# Tuning a minibinder against a bacterial HicB-like antitoxin

The target is a bacterial HicB-like antitoxin domain-containing protein.

Target sequence: MNVCYPAKVSEDPAGGFCVQFIDLDEAFTEGDTFEEALFNAAEVLTLTLEGRLSEDMEVPEPSQGAKGVHYIAPDAKTQGVLLLRAARGDRSLADLARAMETSWPQAKRLEDPRHWPSLKTLDKAARVLGKRLVLSIE

Starting binder sequence: MRLKVTISTDEEEVTREVDESDFKEFIMGNDIIKKYSKLPEDRLSRLIDMMLEKVKTTTTGMAYLSLSRDKDRNGRQTLYIVVEVID

This is the structural model for those sequences.
Amino acid sequence: MNVCYPAKVSEDPAGGFCVQFIDLDEAFTEGDTFEEALFNAAEVLTLTLEGRLSEDMEVPEPSQGAKGVHYIAPDAKTQGVLLLRAARGDRSLADLARAMETSWPQAKRLEDPRHWPSLKTLDKAARVLGKRLVLSIE
Amino acid sequence: MRLKVTISTDEEEVTREVDESDFKEFIMGNDIIKKYSKLPEDRLSRLIDMMLEKVKTTTTGMAYLSLSRDKDRNGRQTLYIVVEVID
Repeated sequence: MNVCYPAKVSEDPAGGFCVQFIDLDEAFTEGDTFEEALFNAAEVLTLTLEGRLSEDMEVPEPSQGAKGVHYIAPDAKTQGVLLLRAARGDRSLADLARAMETSWPQAKRLEDPRHWPSLKTLDKAARVLGKRLVLSIE
Repeated sequence: MRLKVTISTDEEEVTREVDESDFKEFIMGNDIIKKYSKLPEDRLSRLIDMMLEKVKTTTTGMAYLSLSRDKDRNGRQTLYIVVEVID
């Protein structure tokens, strides 16, 4: 699963940059420089995904093949939530909790967009779902 | 139209329900905005107008905006405005 969302960055002729996400129409920001705009884009993306996840709203997969966009990642805990939801698929949280030998509330916390799980816990969750956690810093 | 507006930093947060006609005045006059926003007033005003138009058309009935609190080269953001249509 790709956790990087495409955003359009527009330069204002008077200076500065505006950013609009194409899959998450409520998420936008700006910056005085291109670098500031991209930093703010990651921040607002995280906030928006937290909002959608907390309200059990649909979180679309990032569009692919869009032209003239920059791909932005949310923070690491939000990436984890998106990845675990995808890996769990149709399986219930009760099934995940049993496989991890933990309680249902503890399994649910792994998909709480405001919770920072340990790497050990993320690794275990991936393993019991038949997956392997692969990390990169780009 | 009734709007739920949250203005927050990592230090402070306020949430208030306002009528659409009061939306811009509430944000522009808000103590958190005055204390932390580094944007020129005309630029902030334009962004707030965009927020209002966006919240009317988004899939979620919400709009999210992050802003830098500091005008320096770091561009680090710590100021959020979130608006939701509630009727």

All structures and binding outcomes here are predictions from modeled complexes of binder and target, not measurements.

## 1. T59S

Introducing T59S is predicted to leave binding about the same. Serine keeps threonine's hydroxyl and, from the same binder loop, still hydrogen bonds to target D25 through both backbone and side chain. The methyl group seems dispensable, and the starting design stays the incumbent.

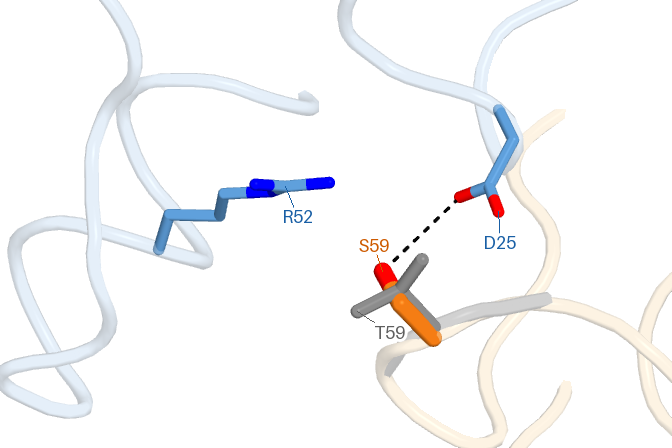
T59S beside target D25 and R52, with the old side chain gray, the new one orange and target residues blue. In every panel, a dashed line is a polar contact in that particular model; the text follows the consensus of the predictions, so the two can differ.

## 2. R43Q/Y64F/Q77M

This candidate is a large predicted regression and is dropped. In the incumbent, binder R43 forms salt bridges with target E30 and D32, binder Y64 pairs its backbone with target E26 and F28, and binder Q77 rests on target F39. No reliable binding mode emerges for the variant, so blame is hard to place, though lost positive charge is plausible.

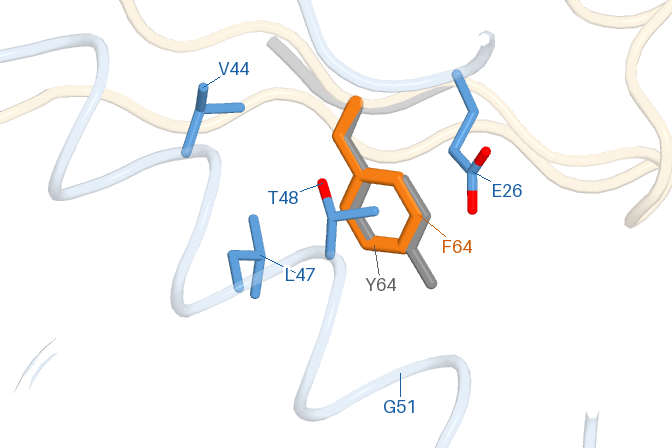
Y64F with target E26, V44, L47, T48 and G51.

## 3. S66A

With S66A in place, the modeled binder appears to outbind the incumbent, and replaces it. Position 66, on the binder's third strand, gives up its hydroxyl's hydrogen bonds to target T29 and N40. Alanine keeps the backbone bond to T29 and sits against target E43 and V44, suggesting that this snug spot prefers a small nonpolar group. Binder R76 also gains a salt bridge with target E36.

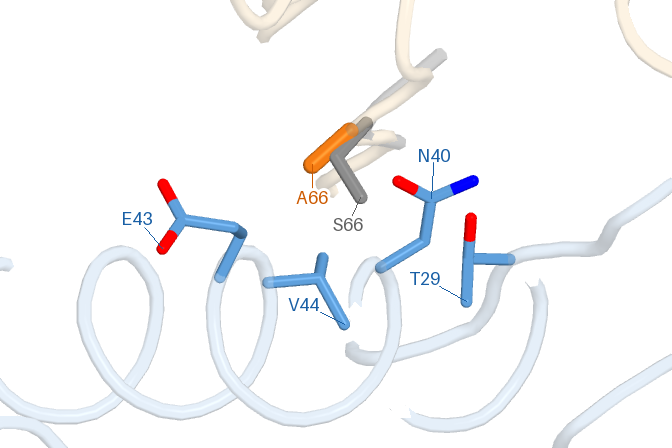
S66A with target T29, N40, E43 and V44.

## 4. L39M/L47I/T60M

Together these substitutions decrease predicted affinity, and none is kept. Binder M39 only grazes target E30, much as leucine did, and binder I47 still leans on E30. Binder M60 retains target R52 and M57 but loses E26, while the bridge from binder R76 to target E36 disappears. No single culprit stands out.

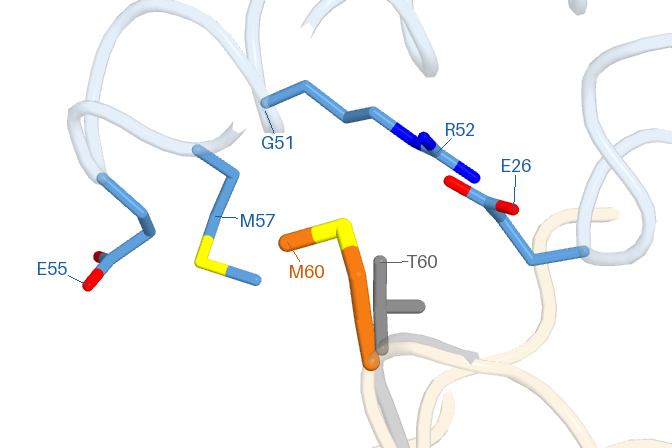
T60M with target E26, G51, R52, E55 and M57.

## 5. L39P

According to the prediction, L39P makes the binder better at holding the target, and it joins S66A in the incumbent. Leucine only brushed target E30 and D32, whereas proline settles against E30. Binder K38 gains a salt bridge with target D32, and binder R43 and S68 gain hydrogen bonds involving target G15 and E30 respectively, although the bridge from binder R76 to target E36 is lost. Proline restricts the backbone, so it may hold this loop in a helpful shape.

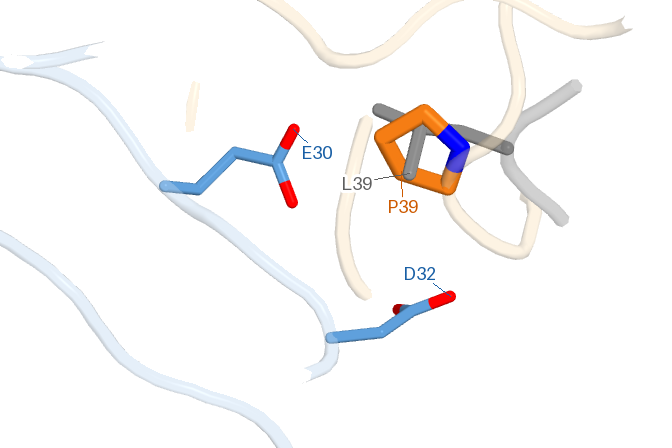
L39P with target E30 and D32.

## 6. D87N

The D87N variant is expected to keep roughly the incumbent's affinity and is not adopted. Neither aspartate nor asparagine at the binder's C-terminus makes lasting contact with the target, which probably explains why the charge matters little.

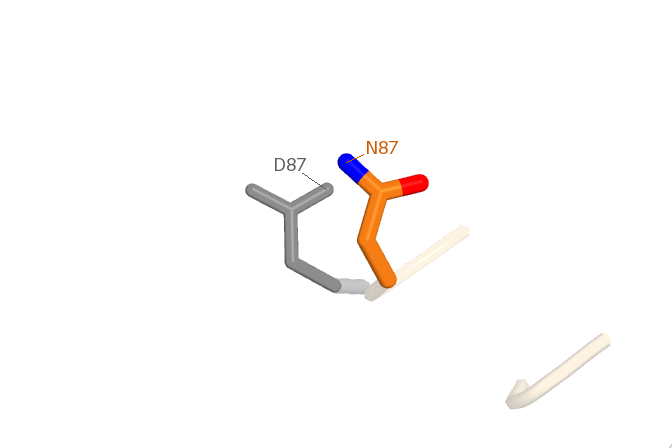
D87N, with no target residue near enough to draw.

## 7. A66Q/L67D/S68Q

Introducing A66Q/L67D/S68Q is predicted to lower binding sharply, so the incumbent stands. Binder A66 and S68 had been hydrogen bonding along the target's strand at F28, T29 and E30, with binder L67 only lightly engaged. The variant has no dependable modeled placement. Glutamines may crowd the seam and aspartate may repel nearby acids, but the effects cannot be separated.

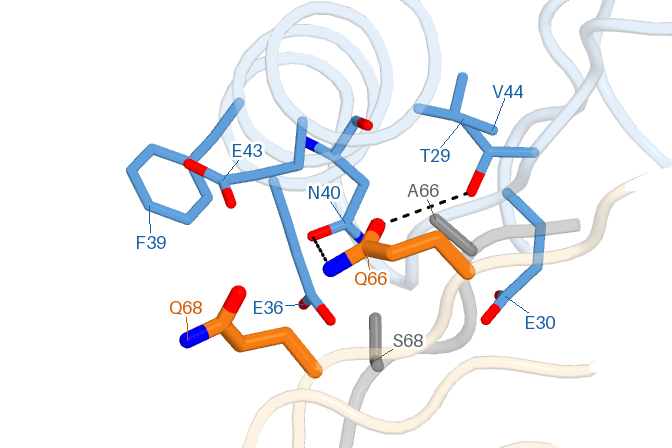
A66Q and S68Q with target T29, E30, E36, F39, N40, E43 and V44.

## 8. Y64K/L65M/V82A

This candidate is a predicted step down and is discarded. Binder K64 preserves the backbone pairing with target E26 and F28 and still lies on target L47 and T48. Binder M65 still meets target F28, while binder A82 loses a faint touch on target L47. The contacts explain little, though flexible chains may fill this surface less well than tyrosine and leucine.

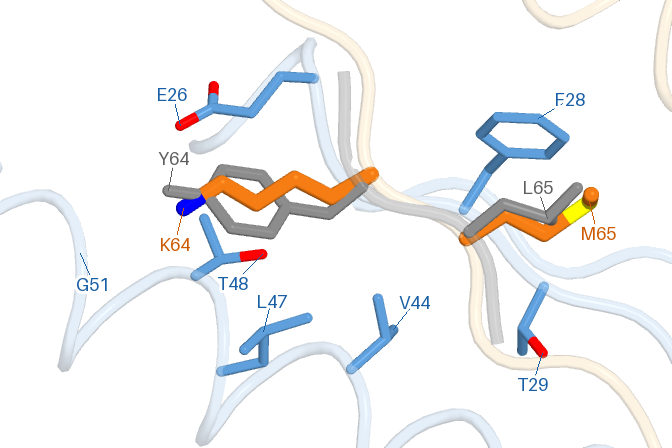
Y64K and L65M with target E26, F28, T29, V44, L47, T48 and G51.

## 9. E84R

With E84R in place, the modeled binder appears to match the incumbent, which stays. Glutamate on the binder's fourth strand had no steady partner, and arginine reaches target E55 to form a salt bridge. A peripheral ion pair may simply earn too little in competition with water.

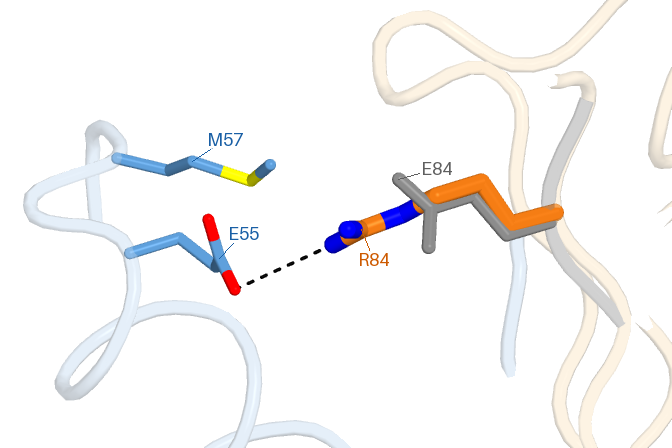
E84R with target E55 and M57.

## 10. R46A/S68T/Q77I

These substitutions decrease computed affinity and are not kept. Binder A46 cannot make arginine's salt bridge with target D12. Binder T68 touches target F39 and bonds to N40 through its backbone, but loses serine's bonds to target E30 and E36, and binder I77 has no stable contact. Binder Y64 also loses its backbone pairing with target F28, so the cost may be shared.

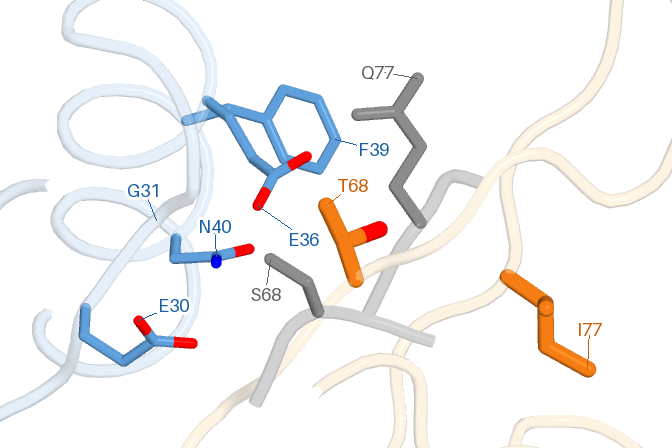
S68T and Q77I with target E30, G31, E36, F39 and N40.

## 11. K38E

The prediction has K38E making the binder much worse at holding the target, so lysine stays. From its binder loop, K38 formed salt bridges with target D32 and E36, while glutamate finds no partner. Backbone bonds from binder Y64 and S68 to target F28 and E30 also vanish. Reversing the charge beside this acidic patch probably unsettles the wider interface.

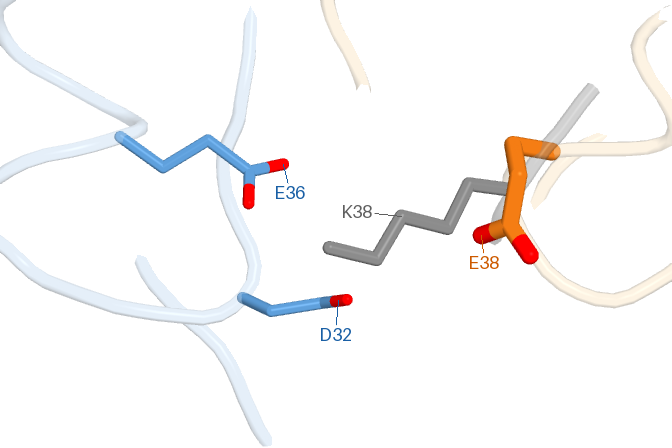
K38E with target D32 and E36.

## 12. T60V

The T60V variant is expected to bind about as well as the incumbent and is set aside. Valine has nearly threonine's shape and still rests on target E26 and M57, though no longer on R52. The hydroxyl seems unimportant at this binder loop position.

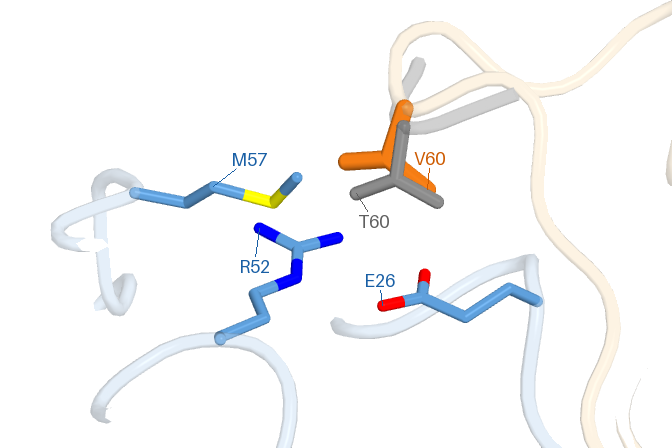
T60V with target E26, R52 and M57.

## 13. L65V

Introducing L65V is predicted to lower binding, and leucine is retained. Both side chains touch target F28, but with valine, binder S68 loses its hydrogen bonds to target E30 and E36. The shorter, branched side chain may change how the binder's third strand sits, with consequences farther along it.

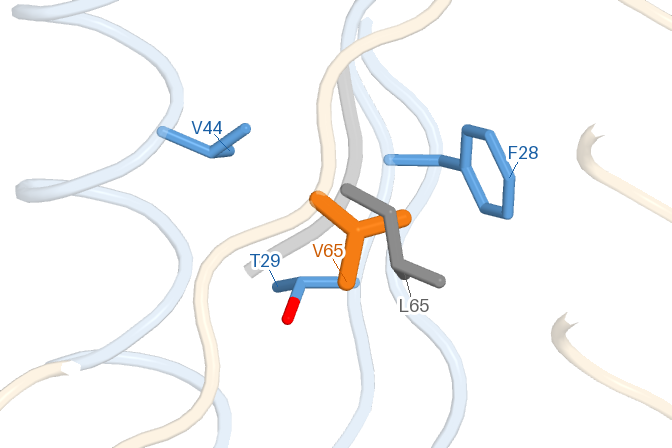
L65V with target F28, T29 and V44.

## 14. S68K

S68K is a large predicted regression and goes no further. Binder S68 hydrogen bonds with target E30, E36 and N40, whereas lysine merely lies against E36. Positive charge might seem ideal among these acids, but the site apparently needs a short side chain with a well-placed hydroxyl.

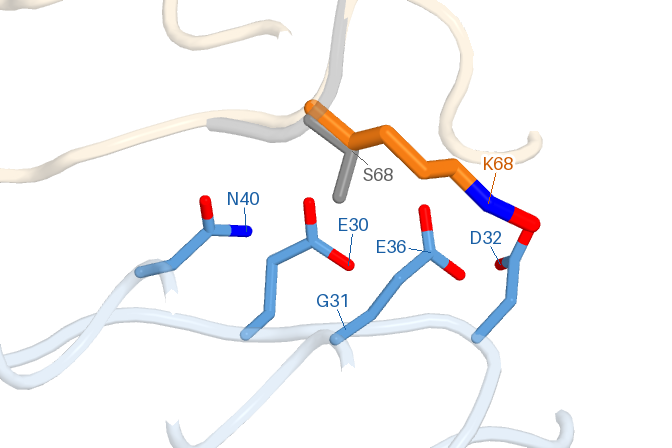
S68K with target E30, G31, D32, E36 and N40.

## 15. R43E/K54E/A66L

With these substitutions, the modeled binder appears to fall far short of the incumbent, which is kept. On the binder's third helix, E43 trades salt bridges with target E30 and D32 for like-charge encounters with target D12 and E30, and E54 loses the hydrogen bond to target Q20. Binder L66 keeps its backbone pairing but extends onto target N40 and E43, and binder Y80 loses its hold on target E43. Repulsion and crowding could both contribute.

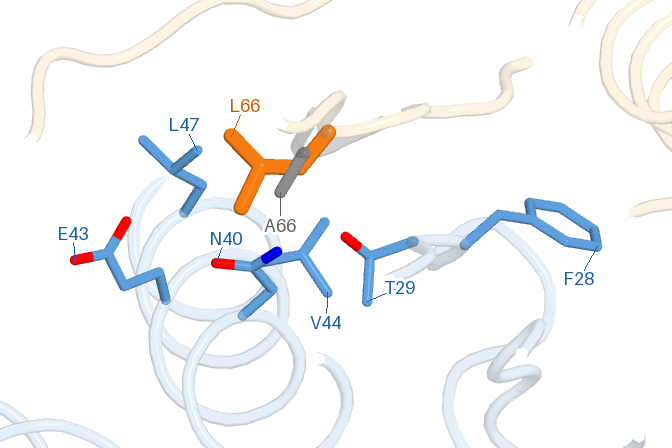
A66L with target F28, T29, N40, E43, V44 and L47.

## 16. M51A/T59S/T60V

This combination increases predicted affinity, and all three substitutions enter the incumbent. Binder A51 still touches target F28, binder S59 loses steady contact with target D25, and binder V60 keeps target E26 and M57 but not R52. Binder R43 gains a salt bridge with target D12.

T59S and T60V were each roughly neutral earlier, hinting that a smaller residue at 51 lets the helix seat better. But M51A is not tested alone, so the credit belongs to the combination.

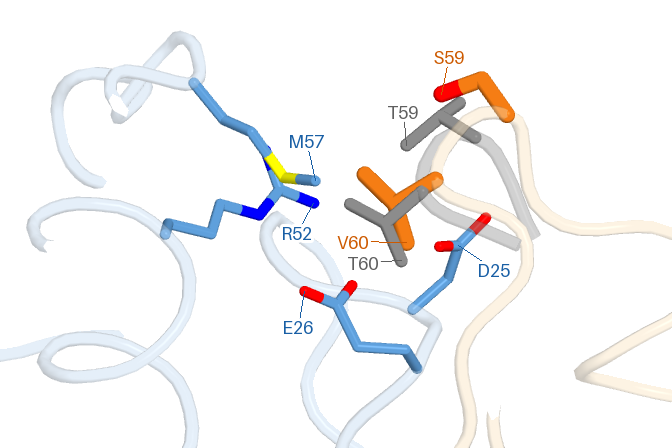
T60V and T59S with target D25, E26, R52 and M57.

## 17. R46M/M62L/Y64F

According to the prediction, this candidate holds the target far less well, and it is dropped. Binder M46 loses the salt bridge with target D12, as does binder R43, and binder L62 only skims target E26. Binder F64 keeps tyrosine's backbone pairing and packing. The lost ion pairs are a natural suspect, although Y64F was also part of candidate 2 and cannot be cleared.

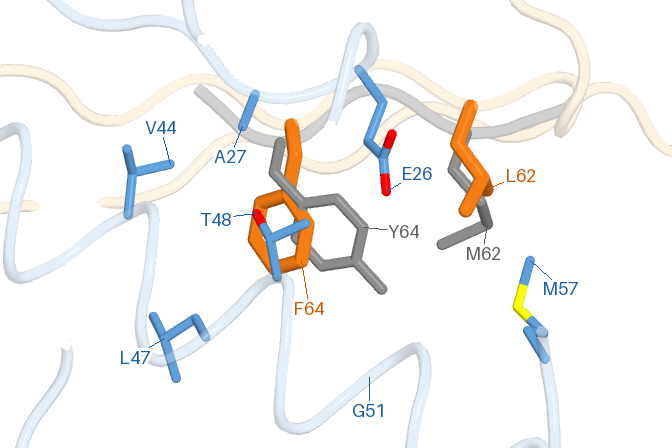
Y64F and M62L with target E26, A27, V44, L47, T48, G51 and M57.

## 18. T58S

The T58S variant is expected to keep about the same affinity, leaving the incumbent in place. Serine lies against target D25 and E26 just as threonine does, so this binder loop position appears to need no methyl group.

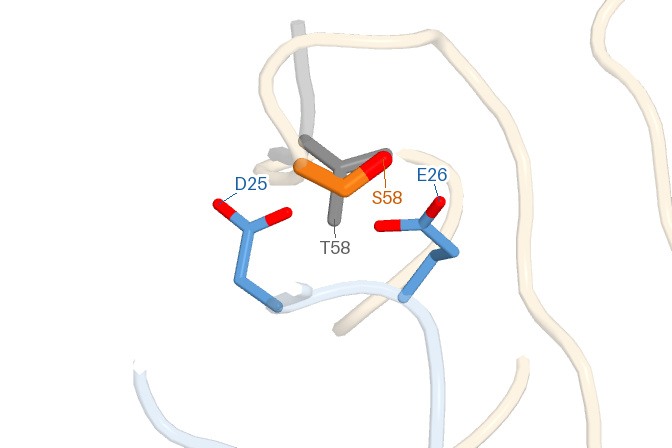
T58S with target D25 and E26.

## 19. K38A/R46Q/V60A

Introducing K38A/R46Q/V60A is predicted to lower binding greatly, and it is not adopted. Binder A38 gives up the salt bridges with target D32 and E36, binder Q46 only brushes target D12, and binder A60 keeps target M57 but loses E26. The missing positive charges probably matter, though the lost packing may add to the cost.

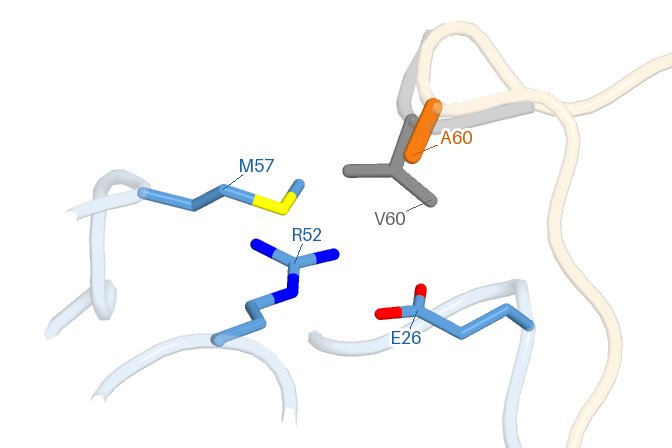
V60A with target E26, R52 and M57.

## What this target wants from a binder

The best design is candidate 16, carrying L39P/M51A/T59S/T60V/S66A, and it is predicted to bind far better than the start, with a confidently modeled interface.

Final binder sequence: MRLKVTISTDEEEVTREVDESDFKEFIMGNDIIKKYSKPPEDRLSRLIDMALEKVKTTSVGMAYLALSRDKDRNGRQTLYIVVEVID

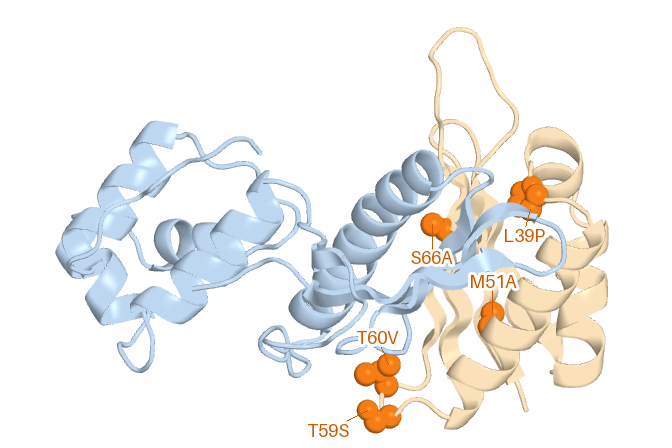
The whole final complex, with the target pale blue, the binder pale orange and side chains that differ from the start as orange spheres.

The predictions favor a binder strand that pairs with the target's backbone from E26 to E30. Along it, they favor tyrosine at binder position 64 over target L47 and T48, leucine at 65 against target F28, alanine at 66 against target V44, and serine at 68 bonding to target E30, E36 and N40. Binder Y80 supports this seam at target E43 and L47.

They also favor positive charge at binder positions 38, 43 and 46, facing target D12, E30, D32 and E36, with proline at 39. The evidence is most direct for K38 and P39, since R43 and R46 change only in combinations. Binder L47, M50, A51 and K54 cover target F28. Binder positions 58 to 60 tolerate conservative swaps, and the charge changes at 84 and 87 make little predicted difference.

The predictions disfavor acidic or neutral replacements for those basic residues, valine at binder position 65, and longer side chains at 66 or 68, even a lysine at 68 whose charge seems to suit the target.